# Mutating a minibinder against an LprI domain

The surface covered by the binder consisted of one face of a helix, with exposed leucine and isoleucine side chains among polar ones, and the loops on either side. It belonged to a lysozyme inhibitor LprI N-terminal domain-containing protein from Nitratireductor. All structures and outcomes here were computed, and none was measured in a laboratory.

Target sequence: MRHLVLAALLATASPVGAEDVPEHQLSDWQQKKCATFTQAYEAALKQLGTDDLRPEFLASQQAFMDSQCMDRKTLCPASGKELEIANIVSLEMIHLGASGTFLPYDCR

Starting binder, 82 residues: QEFPGPLNAEERAVVDEMERLYREAKRLNAGSPEKLARIDDAFRLALKNFRQYQRIVLANGPESASPQRVLAFFQKLLAIIQ

Structure prediction before any mutation:
């Protein structure tokens, strides 16, 4: 048998596949989405200030970003300023080409 | 697309205009399945945004949020997609 094993090559490919996507290394698209979200959110905070923002709002946005935008625990905006920040961020994400399902804003 | 409870005249005008813009955007982009899907996504975001506006007003009073900002949000979404 001249070719030792197609299965052996497939077995090495399987371990290589796991190594190609480490747990902490996201797809390029996910990384771009989360970087854009983070930049838009931080810019909105700088422009509008943090007065009238609930600690819960700030904590939820930080937790989303800390999870590299993977842990979509949604929050319902509860003030005009919270909604304005959410809308600014949402427009930037749609501009990037992200789906609305990426966004961490939902009420029910 | 329906909203809970009776809408005042300003709210009704916003909803009617959002629906008009939605239908027009779909008509103009009927040849692009990708754009149609994005337009549908944008309309769902706008409806969610309207419900968020309603909750804020209910909790904080009628001057705490504006339905015109919901319409503006949807118009901006559509401009990005088209």
């Amino acid at each position: 048998m001249r070719h030792l094993v197609l299965a052996a090559l497939l077995a090495t490919a399987s371990p290589v596949g796991a190594e190609d996507v480490p747990e902490h290394q996201l797809s390029d698209w996910q990384q771009k989405k989360c970087a854009t979200f983070t930049q838009a959110y931080e810019a909105a905070l700088k422009q509008l200030g943090t007065d009238d923002l609930r600690p819960e709002f700030l904590a939820s946005q930080q937790a989303f970003m800390d999870s590299q935008c993977m842990d979509r625990k949604t929050l319902c905006p509860a003030s005009g300023k919270e909604l304005e920040i959410a809308n600014i961020v949402s427009l930037e994400m749609i501009h990037l080409g992200a789906s609305g399902t990426f966004l961490p804003y939902d009420c029910r | 697309q329906e909203f809970p409870g009776p809408l005042n005249a300003e709210e009704r005008a916003v909803v009617d205009e959002m629906e008009r813009l939605y239908r027009e955007a779909k008509r103009l982009n009927a040849g692009s399945p990708e754009k149609l899907a994005r337009i549908d996504d944008a309309f769902r975001l706008a409806l969610k945004n309207f419900r968020q506006y309603q909750r804020i007003v209910l909790a904080n009073g009628p001057e705490s949020a504006s339905p015109q900002r919901v319409l503006a949000f949807f118009q901006k979404l559509l401009a990005i997609i088209q």

The binder's third helix lay against the target's Leu91 and Ile94. Its second helix ran from the target's Gly100 to the loop around Ala78, hydrogen bonding to the target's Asn87 along the way. Each mutant was made from the best binder so far, called the working design, and compared with it. Mutated positions are always the binder's.

## Tyrosine in place of Phe73

Tyrosine in place of Phe73 was expected to leave binding essentially as it was. The ring still rested on the target's Asn87 and Leu91, though it left Ser90, and backbone hydrogen bonds were both gained and lost elsewhere. The added hydroxyl seemed tolerable, but phenylalanine was retained.

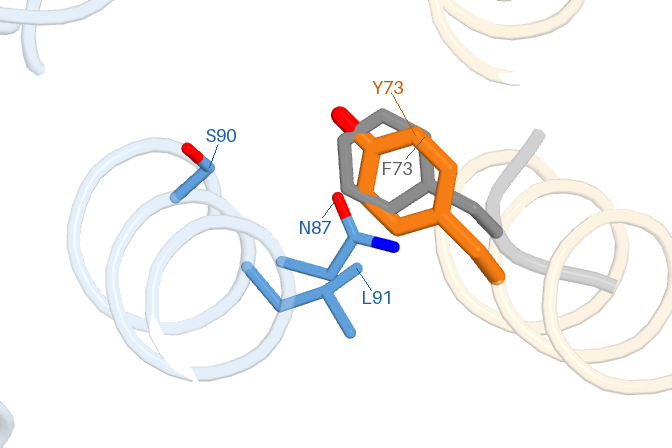
Tyrosine in place of Phe73 beside the target's Asn87, Ser90 and Leu91, with the old side chain gray, the new one orange and target residues blue. Here and below, any dashes link polar atoms that lie close in one sampled model; the description keeps to bonds found in a majority of the models.

## Glutamine in place of Leu47

With glutamine in place of Leu47, recognition of the target was predicted to improve. Neither side chain made lasting contact with the target, and the only addition was the binder's Arg55 settling against the target's Cys76. The benefit was presumably indirect. This mutant became the working design.

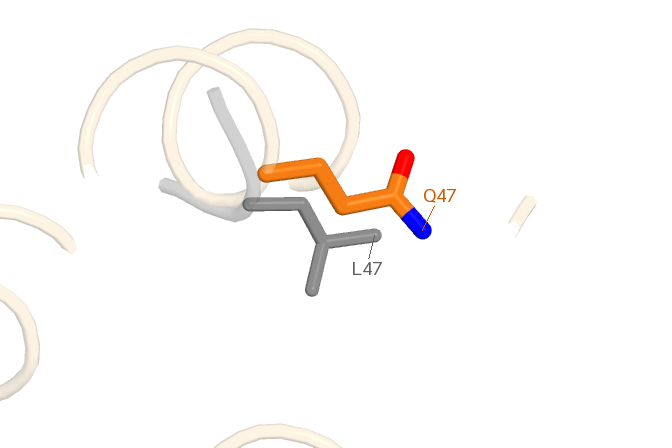
Glutamine in place of Leu47, with no target residue near enough to draw.

## Methionine in place of Ile56, leucine in place of Phe73

Given methionine in place of Ile56 and leucine in place of Phe73, the modelled binder held on far more loosely than the working design. It adopted a different pose. Met56 lost isoleucine's contacts with the target's Pro77, Ala78, Ser79 and Leu83, while Leu73 exchanged the target's Asn87 for Ile94. Both mutations were discarded.

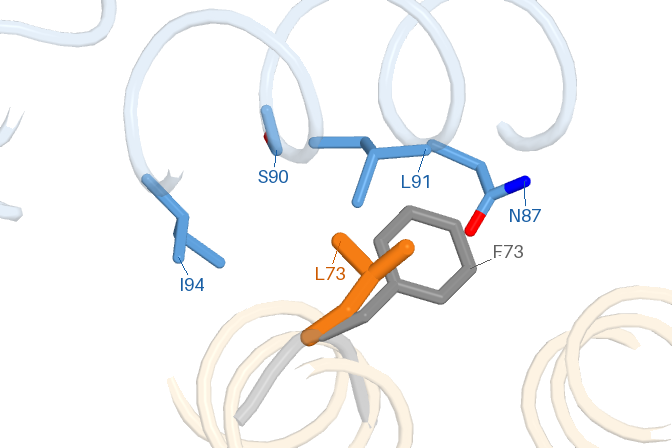
Leucine in place of Phe73 near the target's Asn87, Ser90, Leu91 and Ile94, with the old binder laid onto the new pose.

## Threonine in place of Asn49, methionine in place of Ile56

Threonine in place of Asn49, with methionine in place of Ile56, was expected to weaken binding. Thr49 only grazed the target's Asn87, to which asparagine had hydrogen bonded. Met56 kept the target's Ala78 and Ser79 but lost Pro77 and Leu83. Either mutation could have been responsible, and neither was kept.

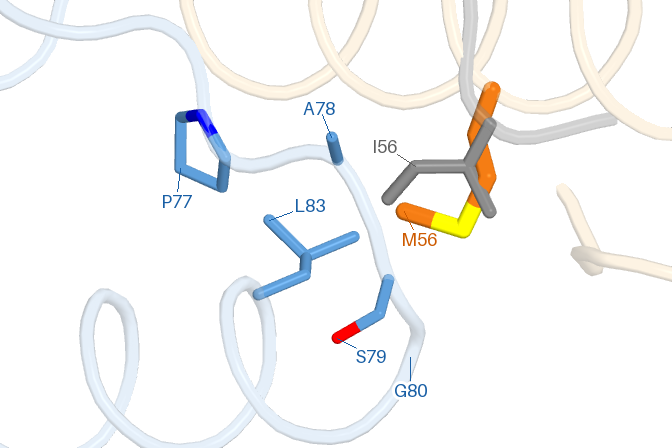
Methionine in place of Ile56 beside the target's Pro77, Ala78, Ser79, Gly80 and Leu83.

## Arginine in place of Tyr53

With arginine in place of Tyr53, predicted recognition improved. Both side chains merely brushed the target's Leu83, so direct contacts did not explain the gain. The binder's Lys48 no longer lay near the target's like-charged Arg72, which may have helped. Arg53 joined Gln47 in the working design.

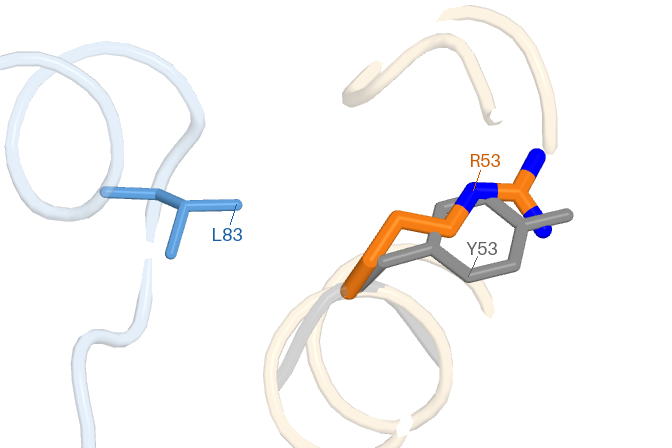
Arginine in place of Tyr53 near the target's Leu83.

## Histidine in place of Ser64, tyrosine in place of Ile80

With histidine in place of Ser64 and tyrosine in place of Ile80, the binder was predicted to grip more loosely. Position 64, in a loop, only skimmed the target's Gly80 in either form. Tyr80 kept the target's Leu91 and His95 but lost Ile94, and the binder's Asn60 lost its hydrogen bond to the target's Ala78 backbone. The ring may have fitted poorly, though its effect was not isolated. The pair was dropped.

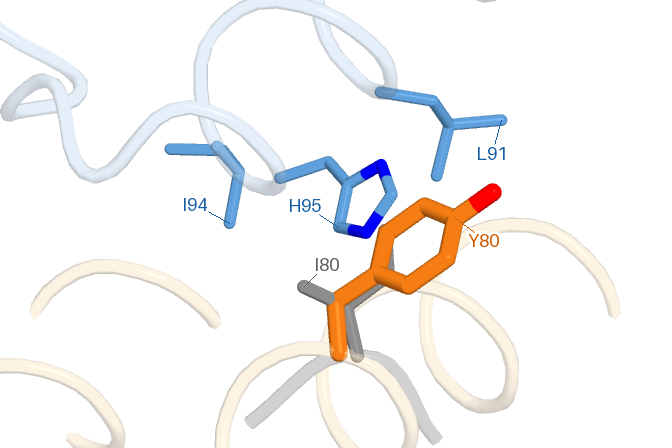
Tyrosine in place of Ile80 beside the target's Leu91, Ile94 and His95.

## Aspartate in place of Asn49

Aspartate in place of Asn49 was expected to weaken binding severely. The hydrogen bond to the target's Asn87 disappeared and the pose shifted. Aspartate resembles asparagine in shape, but it is negatively charged and cannot donate a side-chain hydrogen bond; either difference could have mattered. Asparagine stayed.

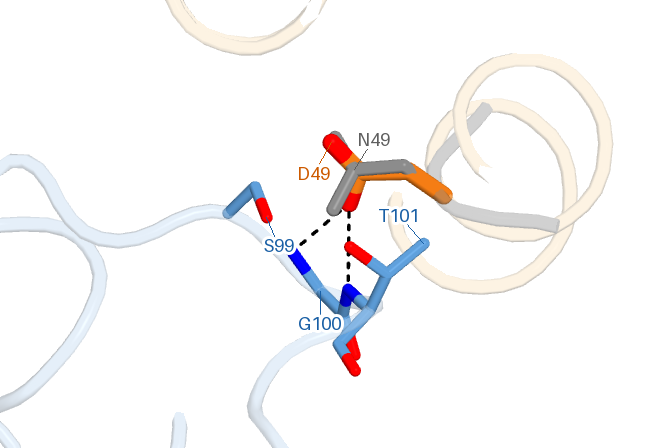
Aspartate in place of Asn49 with the target's Ser99, Gly100 and Thr101, the old binder laid onto the new pose.

## Isoleucine in place of Arg38, leucine in place of Gln52

With isoleucine in place of Arg38 and leucine in place of Gln52, predicted recognition deteriorated sharply. No reliable pose emerged. Arg38 had hydrogen bonded to the target's Ile94 backbone, which an isoleucine side chain cannot do, and Gln52 had lain against the target's Pro77, Leu83 and Cys107. The two effects could not be separated, and both mutations were abandoned.

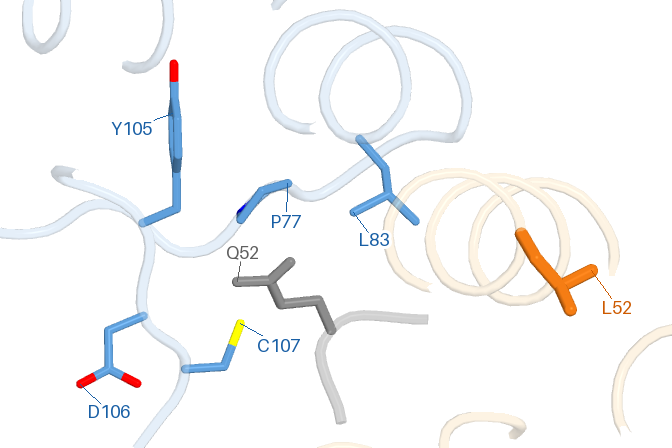
Leucine in place of Gln52, laid onto the earlier pose beside the target's Pro77, Leu83, Tyr105, Asp106 and Cys107.

## Valine in place of Ile80

With valine in place of Ile80, the modelled binder held on about as tightly as the working design. The shorter side chain kept the target's Leu91 and His95 and gave up Ile94. The binder's Ile81 picked up that contact, perhaps compensating. Isoleucine was retained.

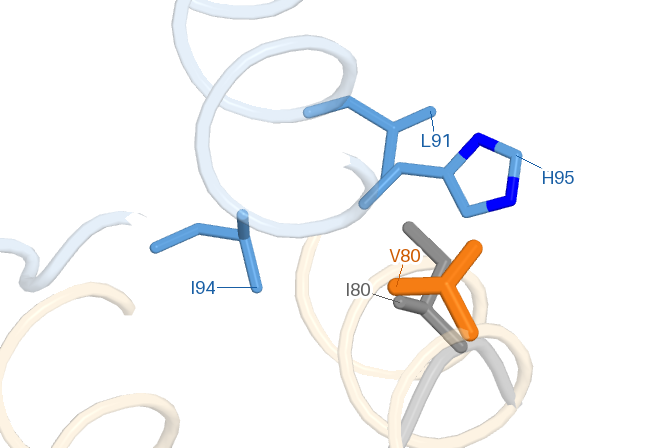
Valine in place of Ile80 beside the target's Leu91, Ile94 and His95.

## Leucine in place of Arg69, lysine in place of Leu77

Leucine in place of Arg69, with lysine in place of Leu77, was expected to weaken binding greatly. Leu69 touched the target's Leu83 and Glu84 but lacked arginine's hydrogen bond to the Gly80 backbone. Lys77 kept the target's Ile94 and lost Leu91. A charge on this nonpolar patch was a plausible cause, though not a proven one. Neither mutation was adopted.

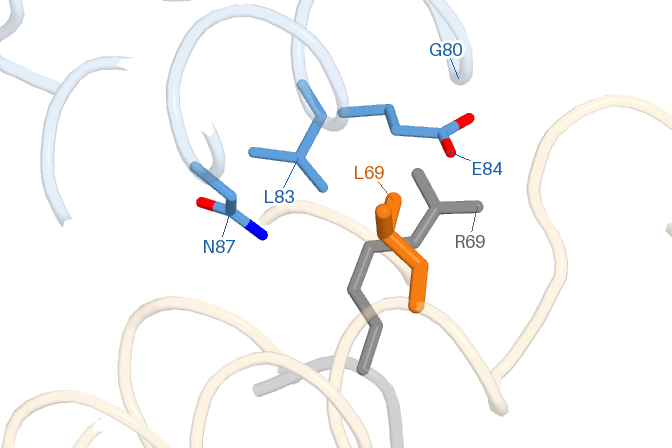
Leucine in place of Arg69 near the target's Gly80, Leu83, Glu84 and Asn87.

## Lysine in place of Ile56

With lysine in place of Ile56, predicted recognition fell steeply. Isoleucine had nestled between the target's Pro77–Ser79 loop and Leu83, whereas lysine scarcely reached the target's Gly80. The binder's Asn60 also lost its backbone hydrogen bond. The site appeared to suit a compact, branched, nonpolar side chain, and isoleucine stayed.

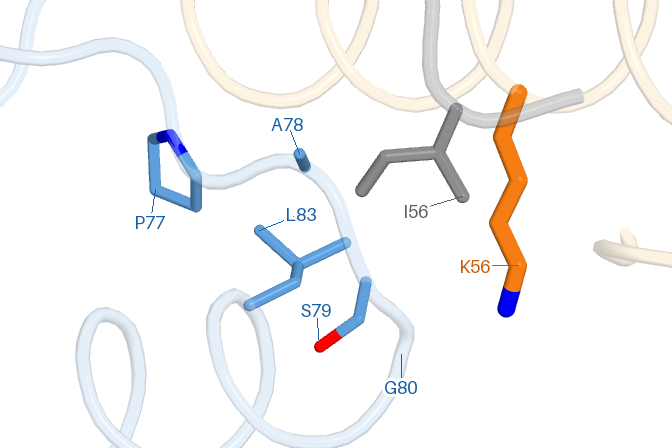
Lysine in place of Ile56 near the target's Pro77, Ala78, Ser79, Gly80 and Leu83.

## Glycine in place of Asn49, aspartate in place of Gln52

Given glycine in place of Asn49 and aspartate in place of Gln52, the binder was predicted to hold on far more loosely. It could not be placed with confidence. Glycine removed the side chain that bonded to the target's Asn87 and may have destabilized the helix, while aspartate put a negative charge near the target's Asp106. Both mutations were set aside.

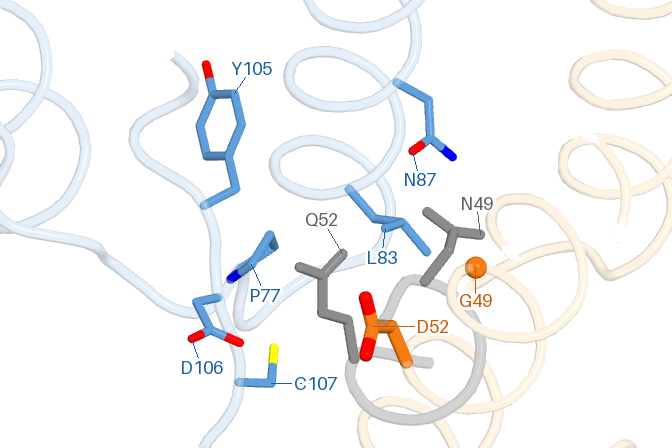
Glycine in place of Asn49 and aspartate in place of Gln52, with the target's Pro77, Leu83, Asn87, Tyr105, Asp106 and Cys107.

## Leucine in place of Phe73

Leucine in place of Phe73, this time alone, was expected to weaken binding drastically. No dependable pose remained. Since tyrosine had been tolerated, the surface formed by the target's Asn87, Ser90 and Leu91 seemed to need a broad aromatic ring rather than hydrophobicity alone. Phenylalanine stayed.

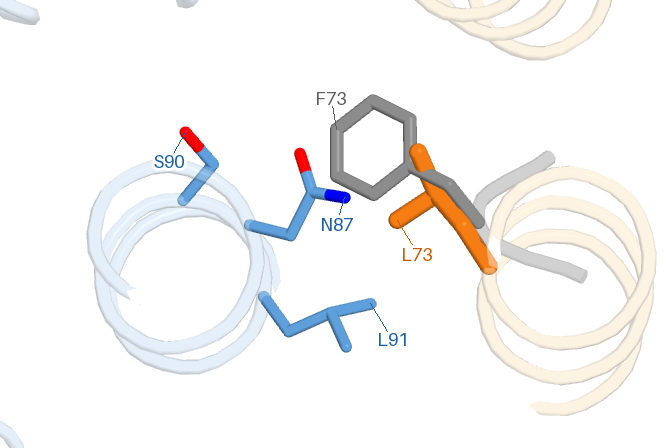
Leucine in place of Phe73 with the target's Asn87, Ser90 and Leu91.

## Proline in place of Lys76

With proline in place of Lys76, predicted recognition deteriorated greatly, and the pose became uncertain. Lysine had leaned on the target's Leu91. Proline lacks both that reach and the backbone amide hydrogen that helices rely on, so it probably distorted the third helix. It was not kept.

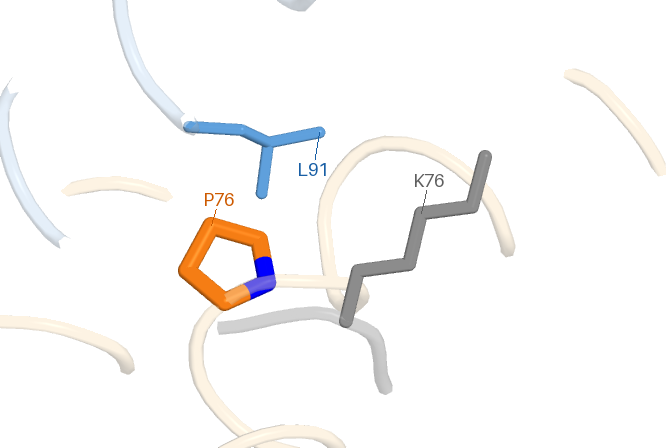
Proline in place of Lys76, laid onto the earlier pose beside the target's Leu91.

## Arginine in place of Asn49, methionine in place of Arg69

With arginine in place of Asn49 and methionine in place of Arg69, the modelled binder held on more tightly than the working design. Asparagine had reached only the target's Asn87. Arg49 lay along the target's Leu83, Ala86 and Asn87, hydrogen bonding to Asn87, Ser90 and the Ala86 backbone. Met69 gave up the bond to the target's Gly80 but rested on Leu83 and Glu84.

Nearby, the binder's Lys48 formed a salt bridge with the target's Asp106, and the binder's Gln52 bonded to the target's Tyr105 backbone. The network around Arg49 offered an explanation, but neither mutation was tested alone. Both entered the working design.

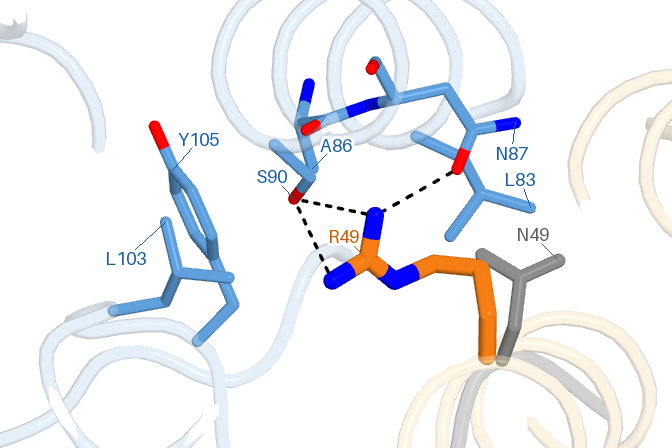
Arginine in place of Asn49 among the target's Leu83, Ala86, Asn87, Ser90, Leu103 and Tyr105.

## Arginine in place of Lys76

Arginine in place of Lys76 was expected to leave binding about the same. Both side chains are long, positive and at home in a helix, and both lay against the target's Leu91. Lysine was retained.

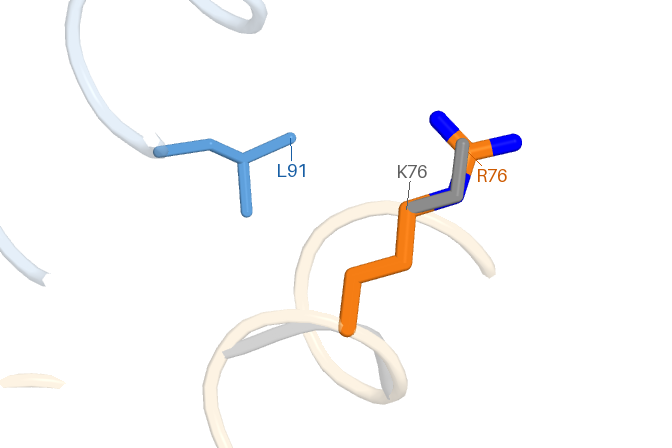
Arginine in place of Lys76 beside the target's Leu91.

## Lysine in place of Arg49, methionine in place of Leu77

With lysine in place of Arg49 and methionine in place of Leu77, predicted recognition declined sharply. Lys49 still bonded to the target's Asn87 but lost Leu83, Ala86 and Ser90, suggesting that its amine could not replace arginine's broad guanidinium group. Met77, however, also lost the target's Leu91, so the cause remained ambiguous. The pair was discarded.

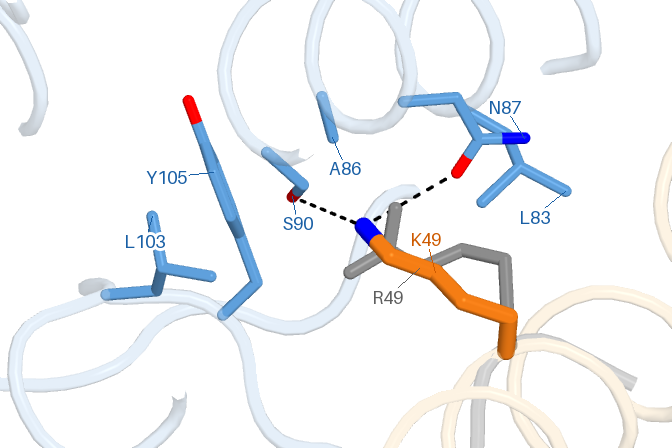
Lysine in place of Arg49 near the target's Leu83, Ala86, Asn87, Ser90, Leu103 and Tyr105.

## Tryptophan in place of Leu77

With tryptophan in place of Leu77, the binder was predicted to grip far more loosely. Leucine had bridged the target's Leu91 and Ile94, but tryptophan touched only Ile94. The binder's Leu45 also lost the target's Ile94, as though the large ring had disturbed its neighbours. Leucine stayed.

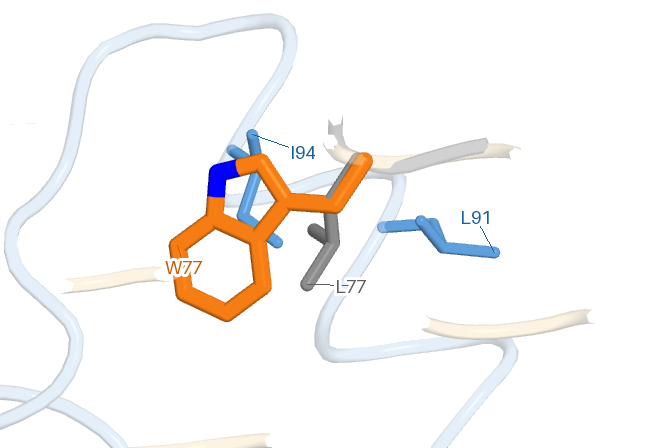
Tryptophan in place of Leu77 beside the target's Leu91 and Ile94.

## Tyrosine in place of Leu77

Tyrosine in place of Leu77 was expected to weaken binding greatly. It kept the target's Ile94 but lost Leu91, and the binder's Arg38 and Asp41 lost their hydrogen bonds to the target's backbone. Every replacement at position 77 had lost the target's Leu91, pointing to leucine's particular shape as the requirement. Tyrosine was not adopted.

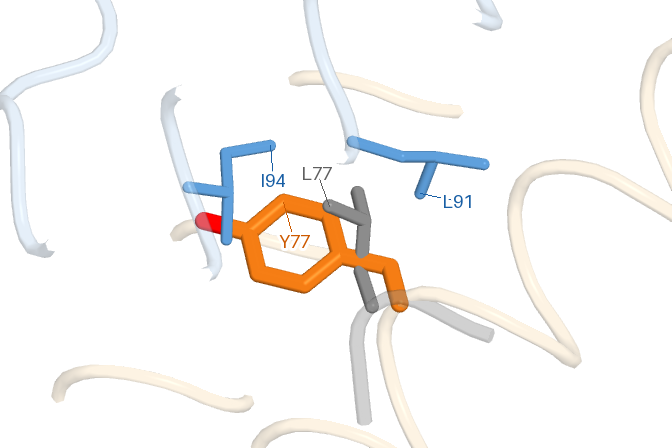
Tyrosine in place of Leu77 beside the target's Leu91 and Ile94.

## The final design and what the target wanted

The best design carried glutamine in place of Leu47, arginine in place of Asn49, arginine in place of Tyr53 and methionine in place of Arg69. Its interface was modelled with confidence, and it was predicted to bind far better than the starting design.

Final sequence: QEFPGPLNAEERAVVDEMERLYREAKRLNAGSPEKLARIDDAFRLAQKRFRQRQRIVLANGPESASPQMVLAFFQKLLAIIQ

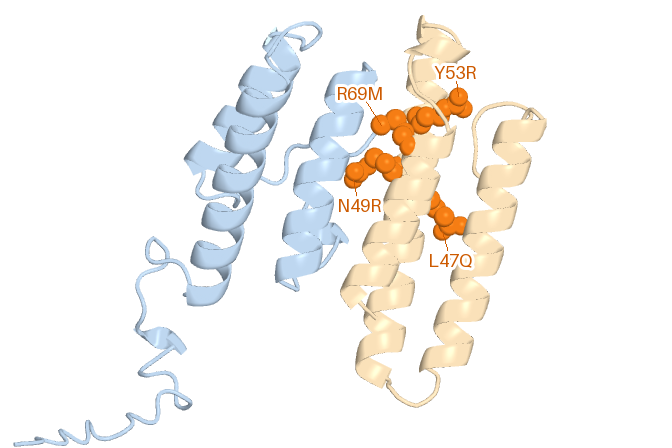
The whole final complex, with the target pale blue, the binder pale orange and side chains that differ from the start as orange spheres.

The predictions favored closely fitted nonpolar side chains on the binder: leucine at 77 across the target's Leu91 and Ile94, an aromatic ring at 73, and isoleucine at 56 against the target's Pro77 loop and Leu83. Position 80 accepted isoleucine or valine, and position 76 lysine or arginine.

Beside the target's Ala86, Asn87 and Ser90, they favored a long hydrogen bond donor, arginine at 49, in combination with methionine at 69. The binder's Arg38, Asp41, Gln52 and Asn60 anchored it to the target's backbone and Lys48 supplied a salt bridge, although none was mutated alone. Glutamine at 47 and arginine at 53 helped for reasons the contacts left unclear.

The predictions argued against aspartate at 49, lysine at 56, leucine at 73, proline within the third helix and aromatic bulk at 77.